# Nanobody mutations at an interface with dodecin

The target is dodecin from Thermus thermophilus.

Target sequence: MGKVYKKVELVGTSEEGLEAAIQAALARARKTLRHLDWFEVKEIRGTIGEAGVKEYQVVLEVGFRLEET

Starting nanobody (VHH), numbered sequentially along the chain: DVQLVESGGGLVQPGGSLRLSCAASGFTFSNGAMGWFRQAPGKEREFIGAIFLGYNFTWYAYSEKGRFTISRDNSKNTLYLQMNSLRPEDTAVYYCAASTRNTTHREFFPYWGQGTLVTVSS

Predicted structure:
Amino acid sequence: MGKVYKKVELVGTSEEGLEAAIQAALARARKTLRHLDWFEVKEIRGTIGEAGVKEYQVVLEVGFRLEET
Amino acid sequence: DVQLVESGGGLVQPGGSLRLSCAASGFTFSNGAMGWFRQAPGKEREFIGAIFLGYNFTWYAYSEKGRFTISRDNSKNTLYLQMNSLRPEDTAVYYCAASTRNTTHREFFPYWGQGTLVTVSS
């Protein structure tokens, strides 16, 4: 029987940078989703503050394997 | 036509280091991802890490524990994998791969090298 994957879209955010934003999304996803397998960066966005970029926002597509019942 | 050619594999003692190279042609280092995978005997091909070229940052598989470093030299169109503190379980064929997508998913890498064998043994 073949493996089945589900994909979810997450927006990771951080004031520190792109890698930190991705880590934040994946760390949160690991709390409720099992078998996280891969991700793809779909978009990078940010909010603007007085000193320039205030918050980095990375739109991720994250794939994980569904468990059999 | 995209070509990726790995080199630098060989026999190394446990605890040793190796640097693998991946010379690229027909693929520019401006966007997408380049990465390293490995396949041990009897196992599936495993993601090691990738650099997202347009964003210029590197992502590593959780299991690597900081022993491996990916870098690039755009003037030589070459990707590197520095491997330190090598263990017998690191024995595998190491593959360079490239994609126009910013992904870590093996299935979204259409371009692969032929592989270079790394053997870690006393």

All structures and all shifts in binding described here are computed predictions, with no measurement to confirm them.

## 1. R101Y

R101Y, in the binder's CDR3, makes binding less likely by the model. R101 forms a salt bridge with target E40, although it also lies near the positive target K42. Tyrosine still rests against E40 and removes that repulsion, but it cannot pair charges. The salt bridge appears to outweigh the repulsion, and arginine stays.

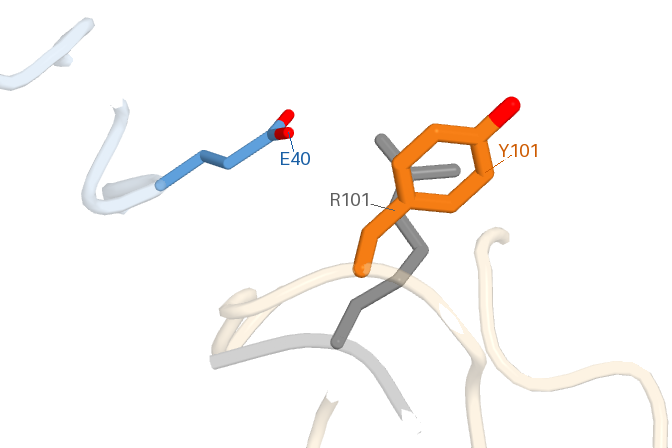
R101Y beside target E40, with the old side chain in gray, the new one in orange and the target residue in blue. Only one of the repeated predictions is pictured each time, with dashes for its possible hydrogen bonds; only those that persist from model to model count as bonds in the text.

## 2. W59R

The model rates the CDR2 candidate W59R less likely to bind than the starting design. The tryptophan spans target helix residues E19, I22, Q23 and L26 and target strand residue F39. Arginine cannot be placed reliably, so its contacts are unknown. Losing a broad ring over this largely nonpolar patch is a plausible cost, and W59 is retained.

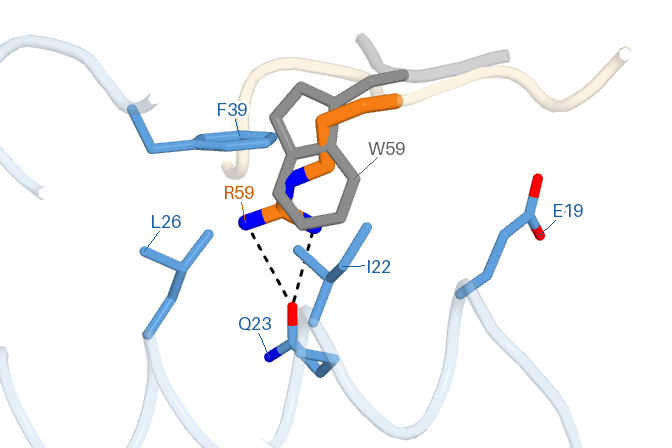
W59R with target E19, I22, Q23, L26 and F39.

## 3. R101N

With R101N in CDR3, predicted binding is less likely. The short, neutral asparagine only grazes target E40, where arginine both packs and forms a salt bridge. A large and a small neutral replacement have now each fallen short, which suggests that the positive charge matters. The starting design remains the best so far.

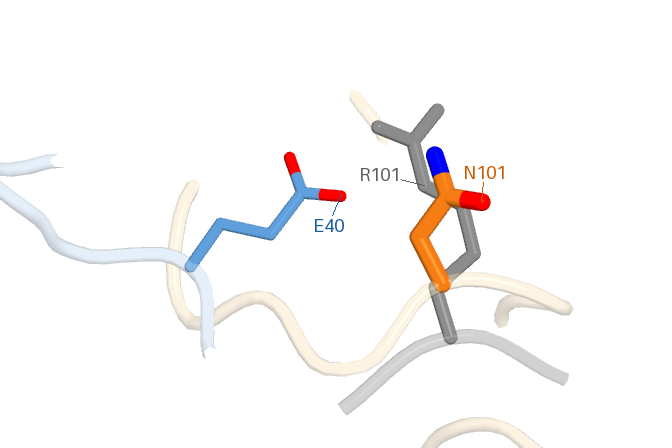
R101N next to target E40.

## 4. T104V

The CDR3 mutation T104V lowers the modelled likelihood of binding and is dropped. T104 lies against target F39 and makes two hydrogen bonds to its backbone, one from its own backbone and one from its side chain. Valine has a similar shape but lacks the hydroxyl. That may explain the result, though the valine's placement is too uncertain to show it.

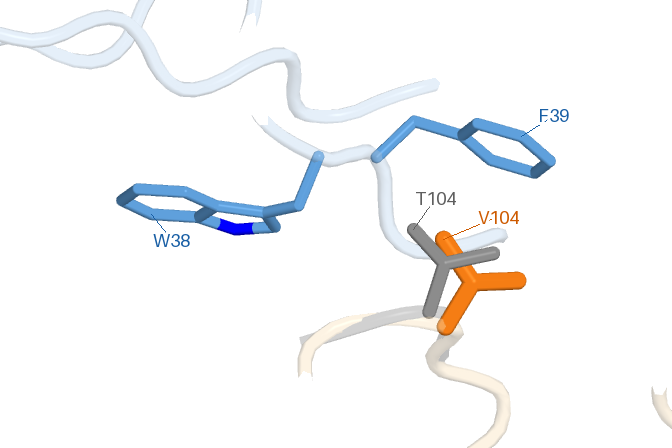
T104V with target W38 and F39.

## 5. F108L

F108L, also in CDR3, is slightly more likely to bind, by the model. Phenylalanine sits against target W38, whereas the smaller leucine gives up that contact and just brushes target E40. These contacts do not explain the gain. The candidate becomes the best design so far, and F108L is carried forward.

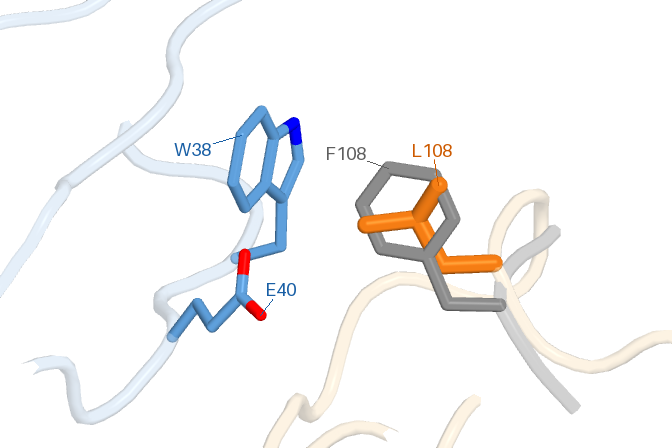
F108L near target W38 and E40.

## 6. N31L

Adding N31L in CDR1 leaves the predicted likelihood of binding about the same. Neither side chain keeps a steady contact with the target, which fits the neutral result. Among the shifts elsewhere, binder Y55 replaces binder F57 against target L18. The mutation is not kept.

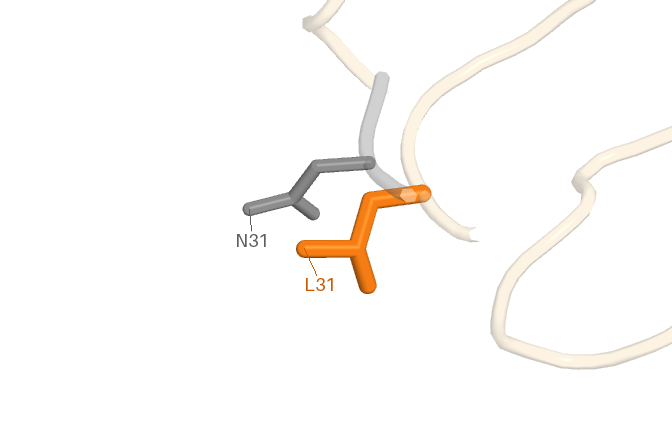
N31L, with no target residue close enough to be drawn.

## 7. F52G

By the model, the CDR2 candidate F52G is less likely to bind than the best design so far. F52 covers the hydrophobic target strand residues F39 and V41, and glycine has no side chain to reach them. Nearby, binder Y55 moves from target V41 to L18, and binder F57 loses target L18 and E19. The ring, which is retained, may therefore both bury nonpolar surface and position its neighbours.

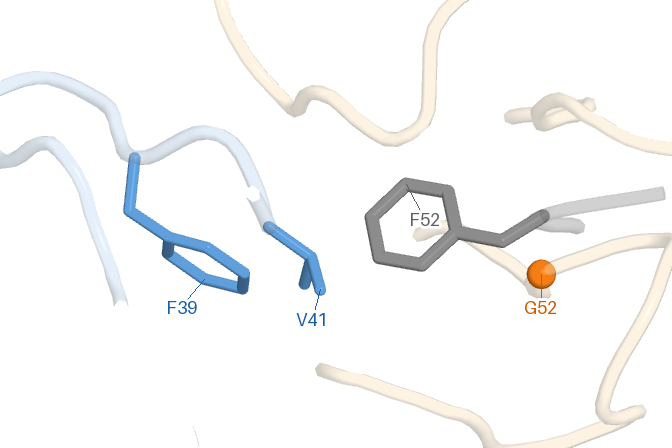
F52G with target F39 and V41.

## 8. F57R

F57R in CDR2 makes binding far less likely in the prediction. The phenylalanine lies along target helix residues L18, E19 and I22, while the model finds no dependable position for arginine. Although arginine could in principle pair with E19, the result suggests that this site favors nonpolar cover for L18 and I22. F57 stays.

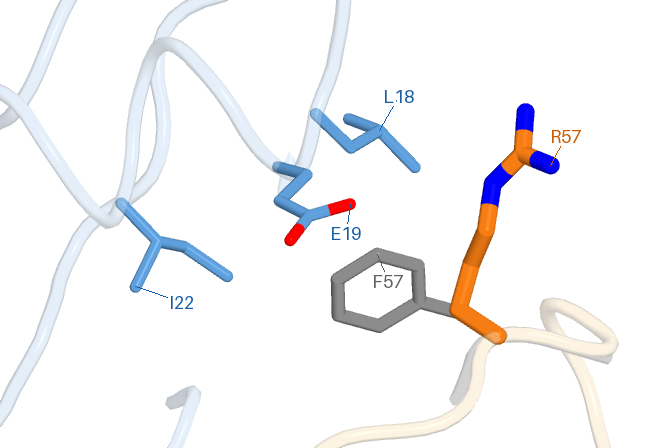
F57R with target L18, E19 and I22.

## 9. T104V with F108L

T104V, now made on the design carrying F108L, is again less likely to bind by the model. This time its contacts can be read: valine keeps the backbone-to-backbone hydrogen bond with target F39 and touches both target W38 and F39. The hydroxyl's bond to the F39 backbone disappears, as does one from binder T103, and binder E44 loses a salt bridge with target K3. The added packing apparently does not repay these polar losses, so threonine remains.

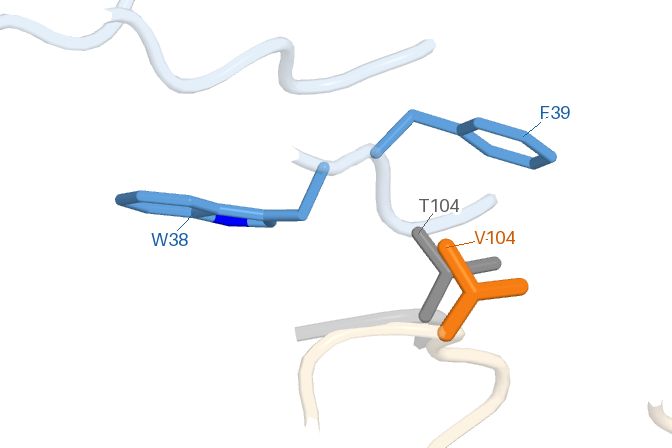
T104V in the F108L design, with target W38 and F39.

## 10. T104I

The model also finds binding less likely with T104I, which is set aside. Like valine, isoleucine contacts target W38 and F39 and preserves the backbone pairing, but offers no side-chain hydrogen bond. Binder R106 also loses a salt bridge with target D37. Both replacements share threonine's branched shape, so the missing hydroxyl is the likeliest common cause.

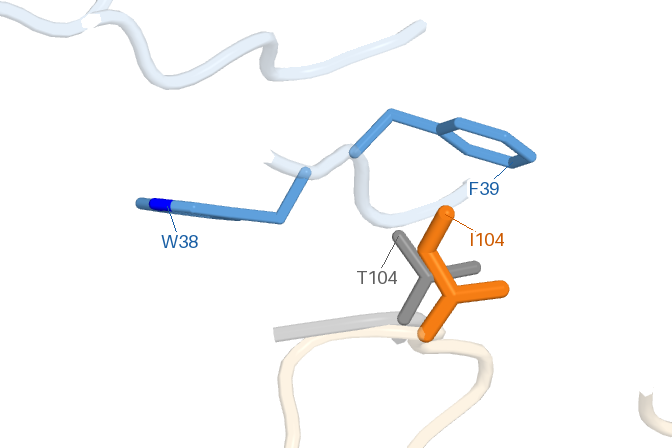
T104I beside target W38 and F39.

## 11. Y55S

The CDR2 candidate Y55S has a lower predicted chance of binding. Tyrosine leans on target strand residues V41 and I44, whereas serine scarcely reaches I44. The salt bridge from binder R106 to target D37 is also lost. Serine is probably too small and polar for this hydrophobic patch, and the mutation is discarded.

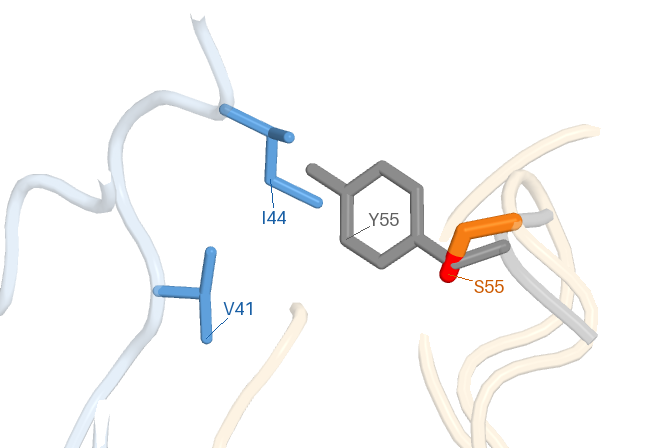
Y55S with target V41 and I44.

## 12. H105Y

H105Y in CDR3 yields a candidate that the model considers less likely to bind. Both rings rest against target W38, so the local contact does not explain the decline. Elsewhere, binder R106 loses its salt bridge with target D37 while binder K65 gains one with target E19, leaving no clear cause. Histidine is kept.

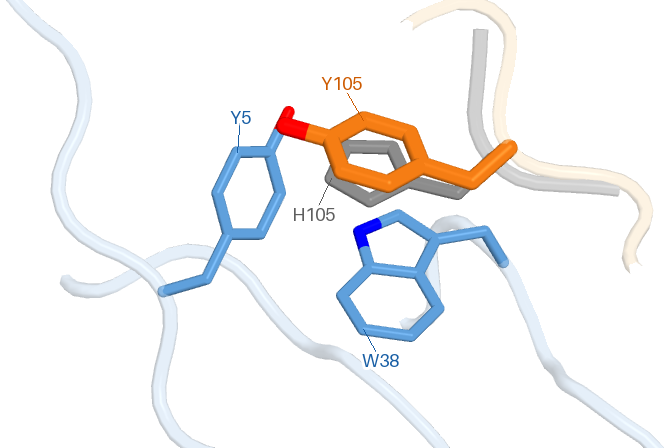
H105Y near target Y5 and W38.

## 13. N102I

With N102I in CDR3, the nanobody is more likely to bind, by the model. Isoleucine preserves asparagine's backbone hydrogen bond with target V41 and adds side-chain packing against that residue, while binder F52 and Y55 lose their contacts with it. Side chains branched at the beta carbon favor an extended backbone, which may suit pairing with the target strand. N102I joins F108L in the best design so far.

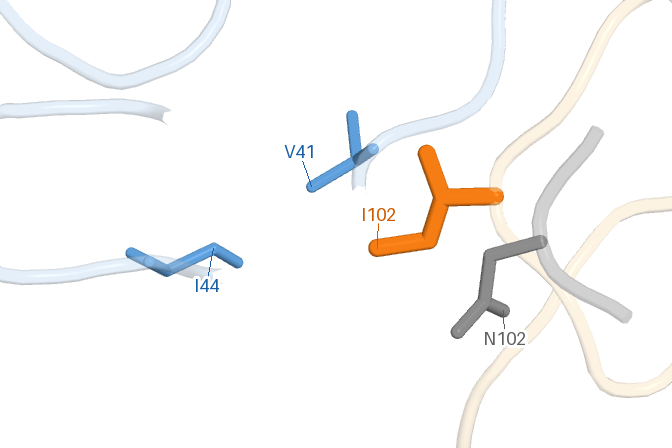
N102I with target V41 and I44.

## 14. I102T

The model judges I102T about as likely to bind as the best design so far. Threonine, also beta-branched, keeps both the backbone hydrogen bond and the packing with target V41. This suggests that shape counts for more than hydrophobicity here, although new contacts from binder R106 to target Y5 and D37 could be offsetting a loss. Isoleucine is carried forward.

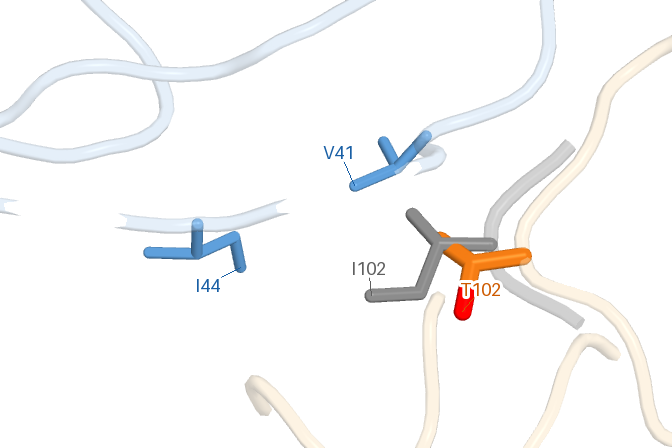
I102T beside target V41 and I44.

## 15. Y55L

Y55L in CDR2 slightly raises the predicted likelihood of binding and is adopted. In the design it is made from, tyrosine contacts target L18 and I44, and leucine keeps only I44. Binder R101 also replaces binder L108 in packing against target E40. Unlike serine, leucine seems to have enough nonpolar bulk to cover I44, though the contacts do not clearly explain its small edge over tyrosine.

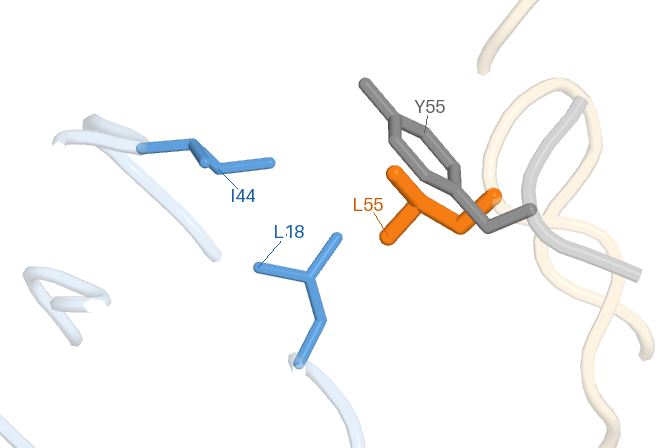
Y55L with target L18 and I44.

## Final design

The best design overall is Y55L/N102I/F108L. By the model it is far more likely to bind than the starting nanobody, and its interface is predicted with moderate confidence.

Final sequence: DVQLVESGGGLVQPGGSLRLSCAASGFTFSNGAMGWFRQAPGKEREFIGAIFLGLNFTWYAYSEKGRFTISRDNSKNTLYLQMNSLRPEDTAVYYCAASTRITTHRELFPYWGQGTLVTVSS

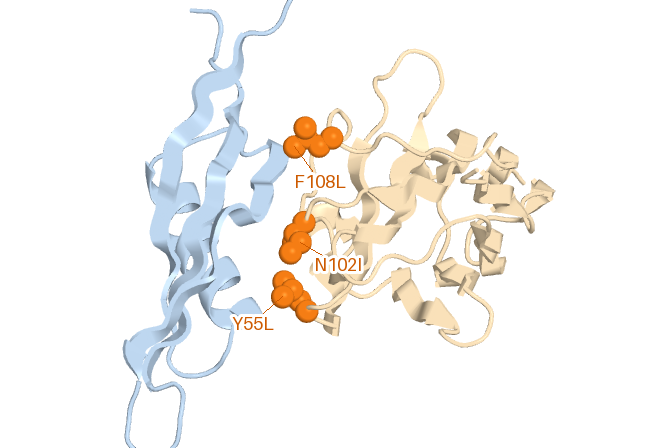
The whole final complex, with the target in pale blue, the binder in pale orange and the side chains of Y55L/N102I/F108L as orange spheres.

## What the predictions favor against dodecin

In the binder's CDR2, the predictions favor substantial hydrophobic side chains. F57 and W59 cover the target helix around I22, while F52 and W59 meet target F39. Binder position 55 needs nonpolar bulk against target I44, but it need not be aromatic.

In CDR3, they favor backbone pairing with the target strand: a beta-branched isoleucine or threonine at 102 against target V41, and threonine at 104, whose hydroxyl bonds to the backbone of target F39, as does that of binder T103. Arginine is preferred at 101, opposite target E40, and histidine over tyrosine at 105, against target W38. Leucine is slightly preferred to phenylalanine at 108. The final model also pairs binder R106 with target D37 and framework E44 with target K3, though no candidate mutates either position.

The changes to avoid, according to the model, are arginine in place of the aromatic rings at binder positions 57 and 59, very small residues at 52 and 55, loss of the charge at 101, and loss of the hydroxyl at 104.